# Designing a minibinder for a Bacillales Nudix hydrolase domain-containing protein

Target sequence: MKTFFDNNGHQVDFSSKDEFGDAWHVLVLTCWNGRWVVTRHKVRGLEFPGGKREKGETIEEAAVREVYEETGGKVDKLLYLGQYRVHAVSGPFIKSIYFAELTELVRKDDYLETEGPVLLDKLPDHLKTDSRYSFIMRDEVIPLSIDRLRQILPDCKSYQ

Starting binder sequence: QMPIEQEVMALLKNKGPAGEELRQKIARKMRQNGGYLGISKEKVLEILESLLEDMKAAPDAGTPDMIEQRKLLKEAIAFVKEKIAQ

This is the structural model for those sequences.
């Protein structure tokens, strides 16, 4: 388990194990044809797909749904990377983290809160200070998640 | 055609509280095995059978709710076995 502080000053605990309890939020490190798929949130900036689980949904079903809604991506593989717990003022909340490989990226008429998918050959070297990216991208969560992905898929070095 | 994991989850949908609880247990068991989608039908079967053994060994295995959940899980196991045989 790793502990750090996010850009809002909240304590965050990160684990590659399913140990923090039921997650109601998901974050999906998304890839298509060897490139990262982020979305351009109209307010927050560039970020990986994610969102809140709906009633009756598993967190994995939420991951698949959110990727499609925000990017048009059809998930082919979905790998669990871990969880992080944010100690917010309103109380702690838990996000489950997945890696998704897409078979297809379907063009949609509406991406709701986003302007649709953005394809990246790589993430910036100094992501934590890149103001194009949402605050959710700019702490230790993303580097720790990619480290975990490399442990699970050591031959997937194209995801830098 | 839907991935086998999604077919299993669809089979268990609308089976009342026992079905909903079972769907969450299956998802957790798959999560503990490294992923949800993109694994073989044989691996899905292995995961479901492992969950069935866990549930048989649990202290609450004799409760009506847990008996119903295991009944639904056996139906899901039979479904996956049929898909493997095709």
């Amino acid at each position: 388990m790793k502990t750090f502080f996010d850009n809002n000053g909240h304590q965050v605990d990160f684990s590659s194990k399913d140990e923090f309890g039921d997650a109601w939020h998901v974050l999906v490190l998304t890839c298509w044809n060897g490139r990262w798929v982020v979305t351009r949130h109209k307010v927050r900036g560039l970020e990986f797909p994610g969102g809140k689980r709906e009633k009756g949904e598993t967190i994995e079903e939420a991951a698949v749904r959110e990727v499609y809604e925000e990017t048009g991506g059809k998930v082919d593989k979905l790998l669990y990377l871990g969880q992080y717990r944010v100690h917010a003022v309103s109380g702690p909340f838990i996000k489950s983290i997945y890696f998704a490989e897409l078979t297809e990226l379907v063009r949609k008429d509406d991406y709701l809160e986003t302007e649709g998918p953005v394809l990246l050959d790589k993430l910036p070297d100094h992501l934590k200070t890149d103001s194009r990216y949402s605050f959710i991208m700019r702490d230790e969560v993303i580097p720790l998640s990619i480290d975990r992905l490399r442990q699970i898929l050591p031959d997937c070095k194209s995801y830098q | 055609q839907m991935p086998i994991e999604q077919e299993v989850m669809a089979l268990l949908k609308n089976k009342g509280p026992a079905g909903e609880e079972l769907r969450q247990k299956i998802a957790r068991k798959m999560r503990q095995n490294g992923g949800y989608l993109g694994i073989s039908k044989e691996k899905v079967l292995e995961i479901l059978e492992s969950l069935l053994e866990d549930m048989k060994a649990a202290p609450d295995a004799g409760t009506p709710d847990m008996i119903e959940q295991r009944k639904l899980l056996k139906e899901a196991i039979a479904f996956v076995k049929e898909k493997i045989a095709q």

All structures here are computed, and every statement about binding comes from prediction rather than measurement.

## 1. R23->E/A27->S/R31->S

Problem: What happens when three mutations land together on the binder's second helix?

Solution: Predicted affinity falls sharply, and no reliable bound arrangement emerges. In the starting design, R23 forms a salt bridge with target E61 and hydrogen-bonds to the G56 backbone. A27 rests against target T58, while R31 pairs with target D18 and E60. Removing two positive charges from this acidic patch, and adding a negative one, is the likely cause.

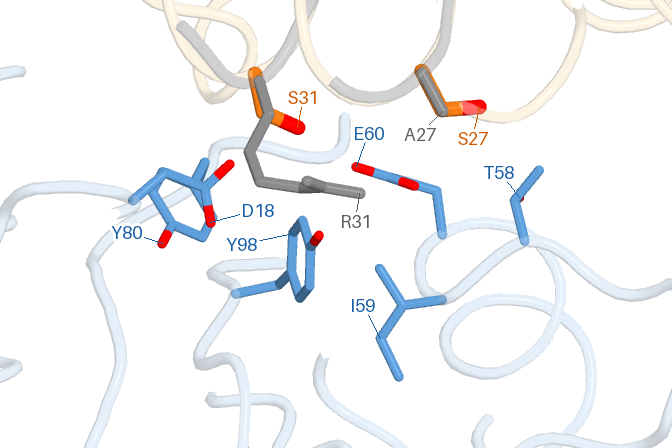
R31->S and A27->S overlaid on the earlier pose near target D18, T58 and E60, with old side chains gray, new ones orange and target residues blue. Only one of the repeated predictions is pictured each time, with dashes for its possible hydrogen bonds; the discussion ignores those that don't recur across predictions.

## 2. A27->S

Problem: How does the serine fare alone?

Solution: It brings a large predicted gain, and this variant becomes the current lead. S27 keeps alanine's contact with target T58 and adds a hydrogen bond to E60, suggesting that a small hydroxyl suits this spot. Elsewhere, binder R31 loses its hydrogen bond to target Y98, and binder L37 shifts its packing from target L78 to V75.

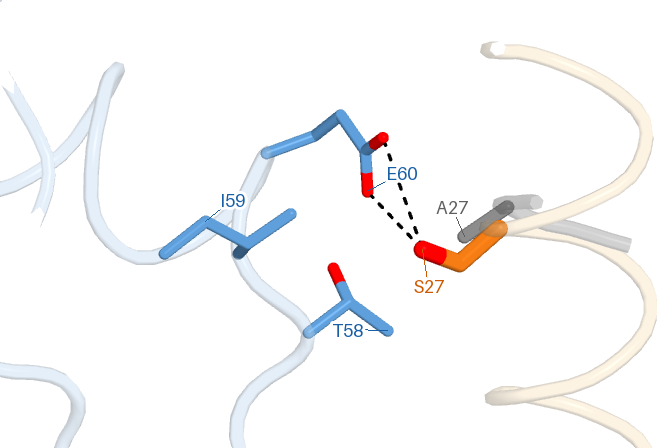
A27->S beside target T58, I59 and E60.

## 3. G34->F

Problem: Can the loop after the second helix take an aromatic ring in place of glycine?

Solution: The mutation is predicted to impair binding. F34 retains the backbone hydrogen bond to target Y80 and even adds packing against R148, so the contacts do not explain the loss. The loop may need a backbone shape that glycine adopts more easily.

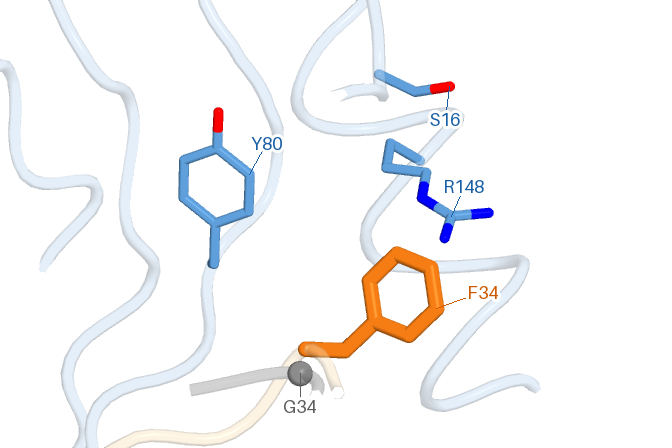
G34->F with target S16, Y80 and R148.

## 4. Q24->A/R28->Y/L37->D

Problem: What follows from changing two residues in the second helix and a leucine in the loop?

Solution: The combination is predicted to be very damaging and yields no dependable pose. In the current lead, Q24 hydrogen-bonds to target R53 and the E57 backbone, which alanine's side chain cannot do. R28 only grazes target D18 and D22. L37 lies against target V75 and K77, where aspartate would offer little nonpolar surface. The blame cannot be assigned to one mutation.

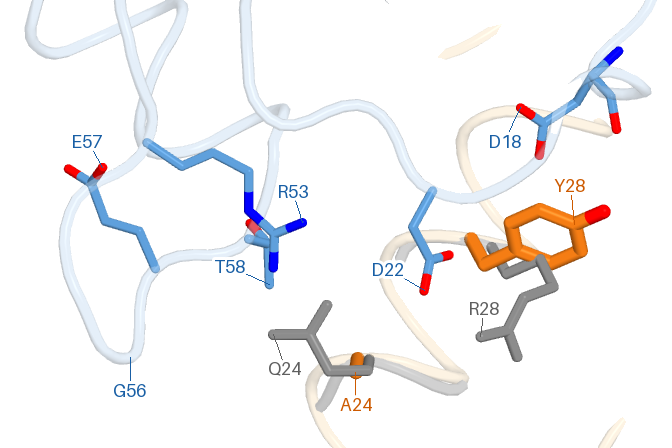
Q24->A and R28->Y overlaid on the earlier pose near target D18, D22, R53 and E57.

## 5. M9->I/R23->V/G35->E

Problem: How does the binder respond to one mutation each in the first helix, second helix and loop?

Solution: Predicted affinity drops steeply. V23 merely brushes target T58, giving up arginine's links to G56 and E61. Binder K13 picks up both links, apparently without making up the loss. Positions 9 and 35 make little contact before or after, so losing R23 is the likeliest cause.

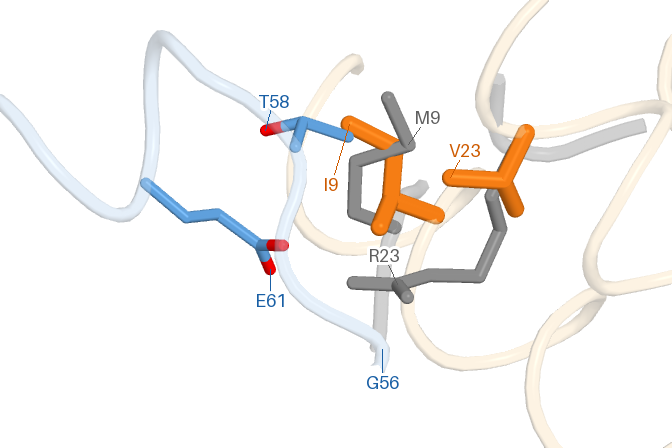
R23->V and M9->I near target G56, T58 and E61.

## 6. S27->K

Problem: Does lysine suit position 27 in the second helix?

Solution: It is expected to reduce affinity greatly, and the model cannot place the binder with confidence. Serine sits against target T58 and hydrogen-bonds to E60. A positive charge might seem a good partner for that glutamate, but lysine is probably too long for the space.

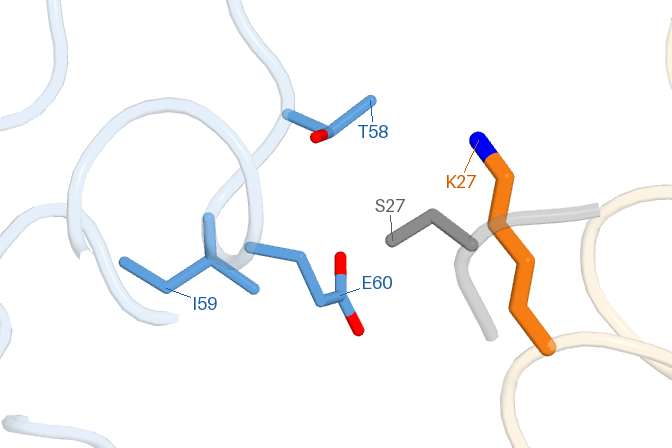
S27->K with target T58, I59 and E60.

## 7. G35->Q

Problem: What does glutamine do in place of the loop's second glycine?

Solution: The result is a predicted loss. G35 lightly touches target L78, L79 and Y80, whereas Q35 finds no lasting contact, although binder L37 regains packing on target L78. In this setting, the longer side chain seems to add nothing useful.

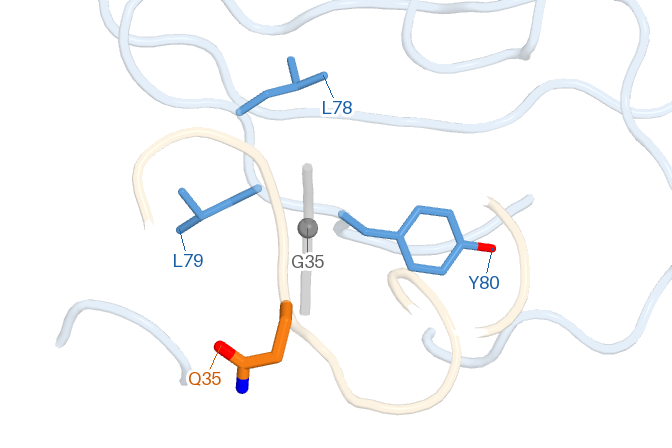
G35->Q beside target L78, L79 and Y80.

## 8. R23->K

Problem: Are arginine and lysine interchangeable at this position in the second helix?

Solution: Predicted affinity falls. K23 preserves the links to target G56 and E61 and also packs against T58, so the contacts alone give no reason. Arginine's broad guanidinium group may hold both partners with better geometry than a single amine can.

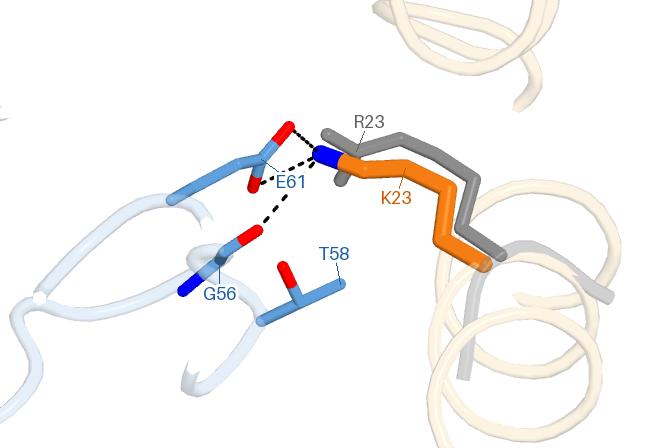
R23->K with target G56, T58 and E61.

## 9. Q6->K/S27->A/K56->S

Problem: What if alanine returns to position 27, alongside mutations in the first and third helices?

Solution: This variant is predicted to impair binding severely. A27 still touches target T58 but has no hydroxyl for E60, and binder L37 moves back from target V75 to L78. Binder position 6 just skims target V64 either way, and position 56 makes no stable contact. The missing hydroxyl is the main suspect.

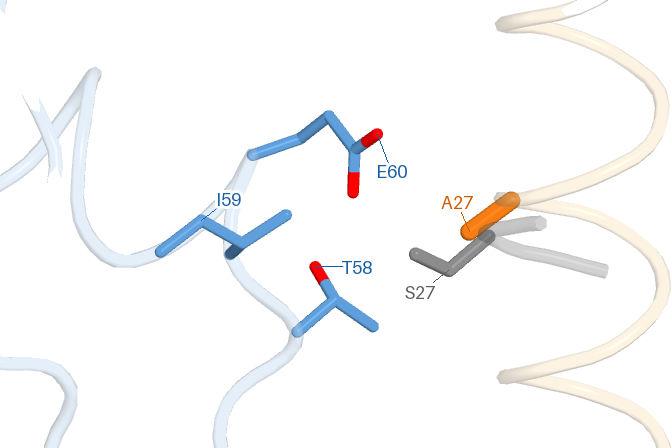
S27->A beside target T58, I59 and E60.

## 10. S27->A/D54->E/A58->S

Problem: How does the same reversion fare with mutations in the third helix and the following loop?

Solution: The predicted loss is again large. The hydrogen bond to target E60 disappears, and binder L37 makes the same shift. Neither binder position 54 nor 58 engages the target. Together with variant 2, these reversions support serine's value at position 27.

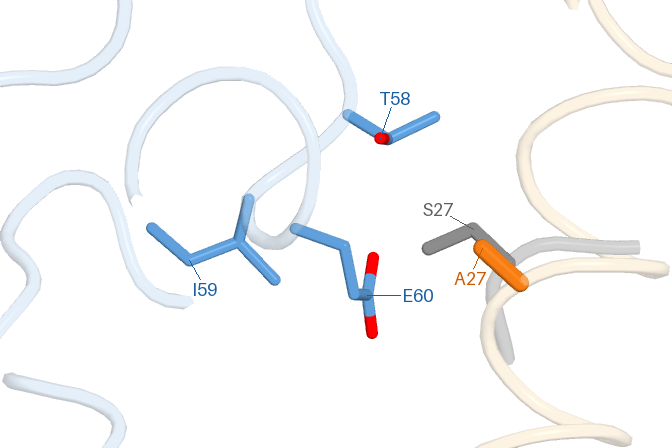
S27->A with target T58, I59 and E60.

## 11. R23->H/R28->K/L37->F

Problem: Can histidine and lysine replace two helical arginines while the loop leucine becomes aromatic?

Solution: Predicted affinity falls a long way, leaving no trustworthy pose. Histidine is shorter than arginine and mostly neutral, so it probably cannot maintain the salt bridge to target E61. Phenylalanine may also fit poorly where leucine meets target V75 and K77. R28 has little contact to lose, though none of these effects is isolated.

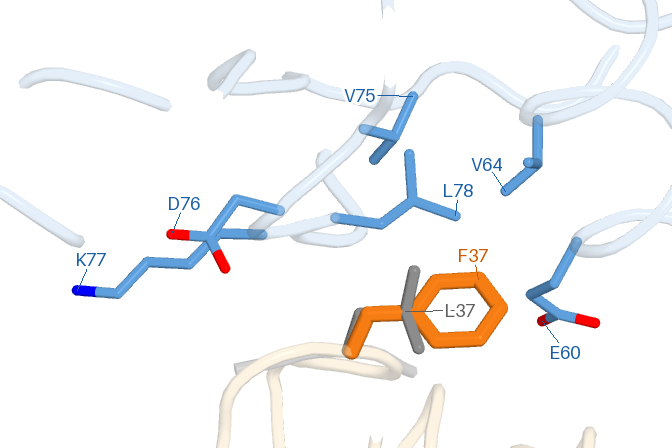
L37->F near target V75, K77 and L78.

## 12. Q24->M/R28->F/R31->Y

Problem: What happens when three polar residues in the second helix become more hydrophobic?

Solution: The set is expected to reduce affinity sharply, and no convincing complex forms in the model. Methionine cannot reproduce Q24's hydrogen bonds to target R53 and E57. Tyrosine cannot reproduce R31's salt bridges to target D18 and E60. This surface appears to need polar and charged partners.

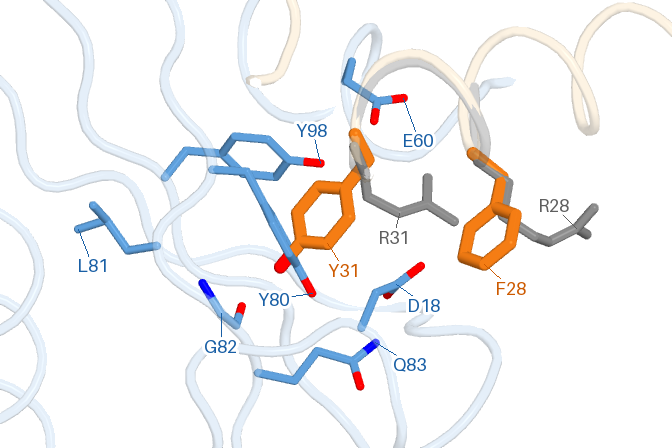
R31->Y and R28->F overlaid on the earlier pose near target D18, E60, Y80 and Y98.

## 13. Q6->D/R23->W/Y36->K

Problem: What is the effect of an acid in the first helix, tryptophan in the second and lysine in the loop?

Solution: They are predicted to be highly damaging, with the binder's placement left uncertain. Tryptophan removes the charge that pairs with target E61. Lysine removes the ring that Y36 lays against target E60 and L78. Either could matter more than changing Q6, which scarcely reaches target V64.

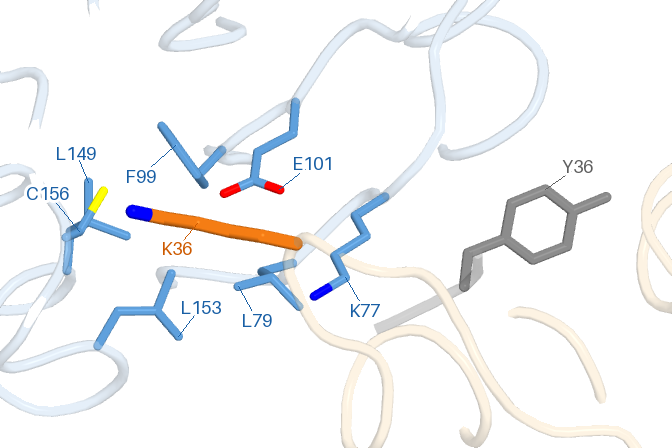
Y36->K overlaid on the earlier pose, with target K77, L79, F99 and E101.

## 14. M30->F/G35->Q/S50->D

Problem: How does the loop glutamine fare alongside mutations in the second and third helices?

Solution: The combination is predicted to be advantageous and becomes the current lead. Q35 now packs against target L79, and binder R23 adds contact with target T58. Positions 30 and 50 have no consistent target contact before or after. Since G35->Q alone gives a predicted loss, one or both companions probably help indirectly, perhaps by adjusting how the loop sits. All three mutations carry forward.

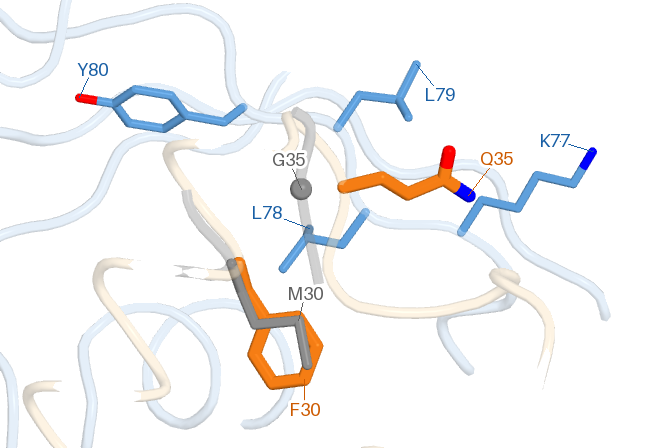
G35->Q and M30->F near target K77, L78, L79 and Y80.

## 15. R31->Y

Problem: What does tyrosine do at position 31 of the second helix when nothing else changes?

Solution: It causes a large predicted loss, with no well-defined pose. R31 packs against target D18, I59 and Y80 while forming salt bridges to D18 and E60. A ring might supply some packing, but it offers neither acid a positive charge. This mutation could by itself account for the outcome of variant 12.

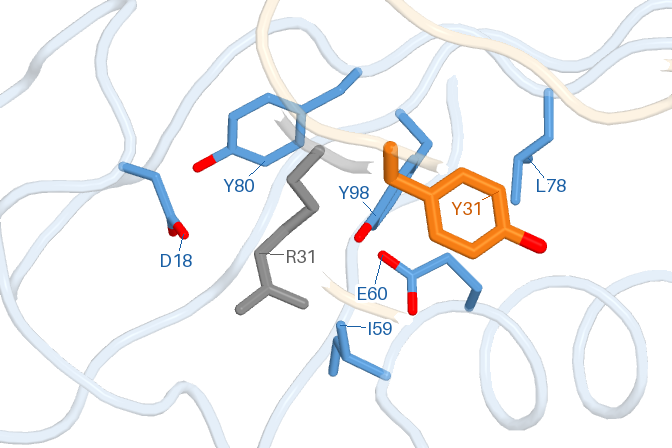
R31->Y overlaid on the earlier pose near target D18, I59, E60 and Y80.

## 16. E20->N

Problem: Does the negative charge early in the second helix matter?

Solution: The mutation is predicted to be tolerated, with affinity about unchanged, and the current lead stays. E20 only brushes target G56, and N20 makes no persistent contact, as fits a position on the rim of the interface.

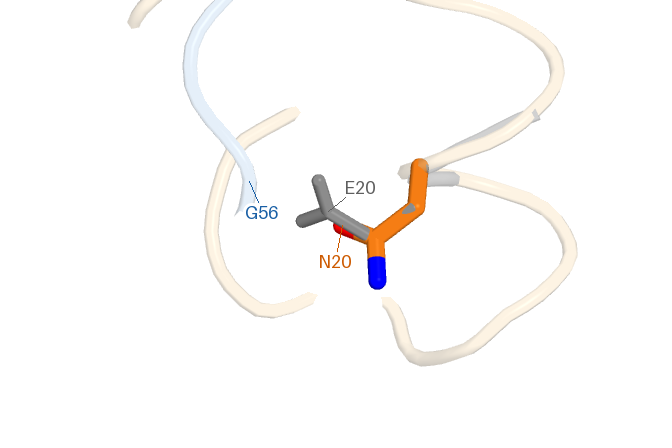
E20->N near target G56.

## What this target wants from a binder

The best design is variant 14, which carries A27->S/M30->F/G35->Q/S50->D. It has a confidently modelled interface and a large predicted gain over the start.

Final binder sequence: QMPIEQEVMALLKNKGPAGEELRQKISRKFRQNGQYLGISKEKVLEILEDLLEDMKAAPDAGTPDMIEQRKLLKEAIAFVKEKIAQ

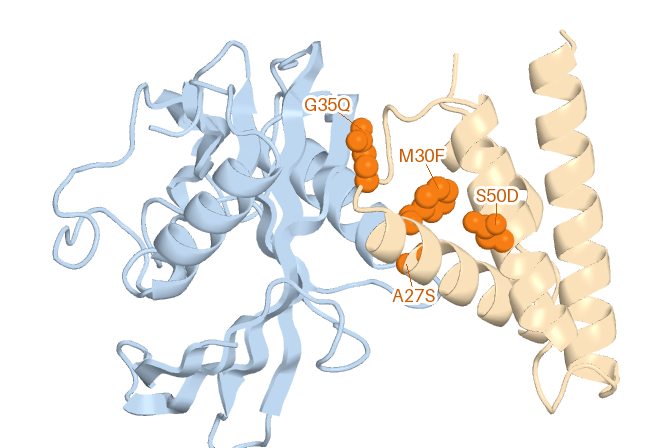
The final complex, with the target pale blue, the binder pale orange and side chains that differ from the start as orange spheres.

The predictions favor a helix that meets the target's acids with two arginines: R23 for target E61, and R31 for D18 and E60. Between them, they favor a small hydroxyl at binder position 27, against target T58 and E60. Binder Q24 adds a hydrogen bond to the target's E57 backbone, though it is never changed alone.

In the loop, binder G34 and Y36 form backbone hydrogen bonds with the target strand at Y80 and L78. The Y36 ring and L37 supply packing, although neither is tested singly. Binder Q35 is favored only in company with F30 and D50.

The predictions argue against replacing either key arginine, even with lysine at 23, and against alanine or lysine at 27 or a bulky ring at 34.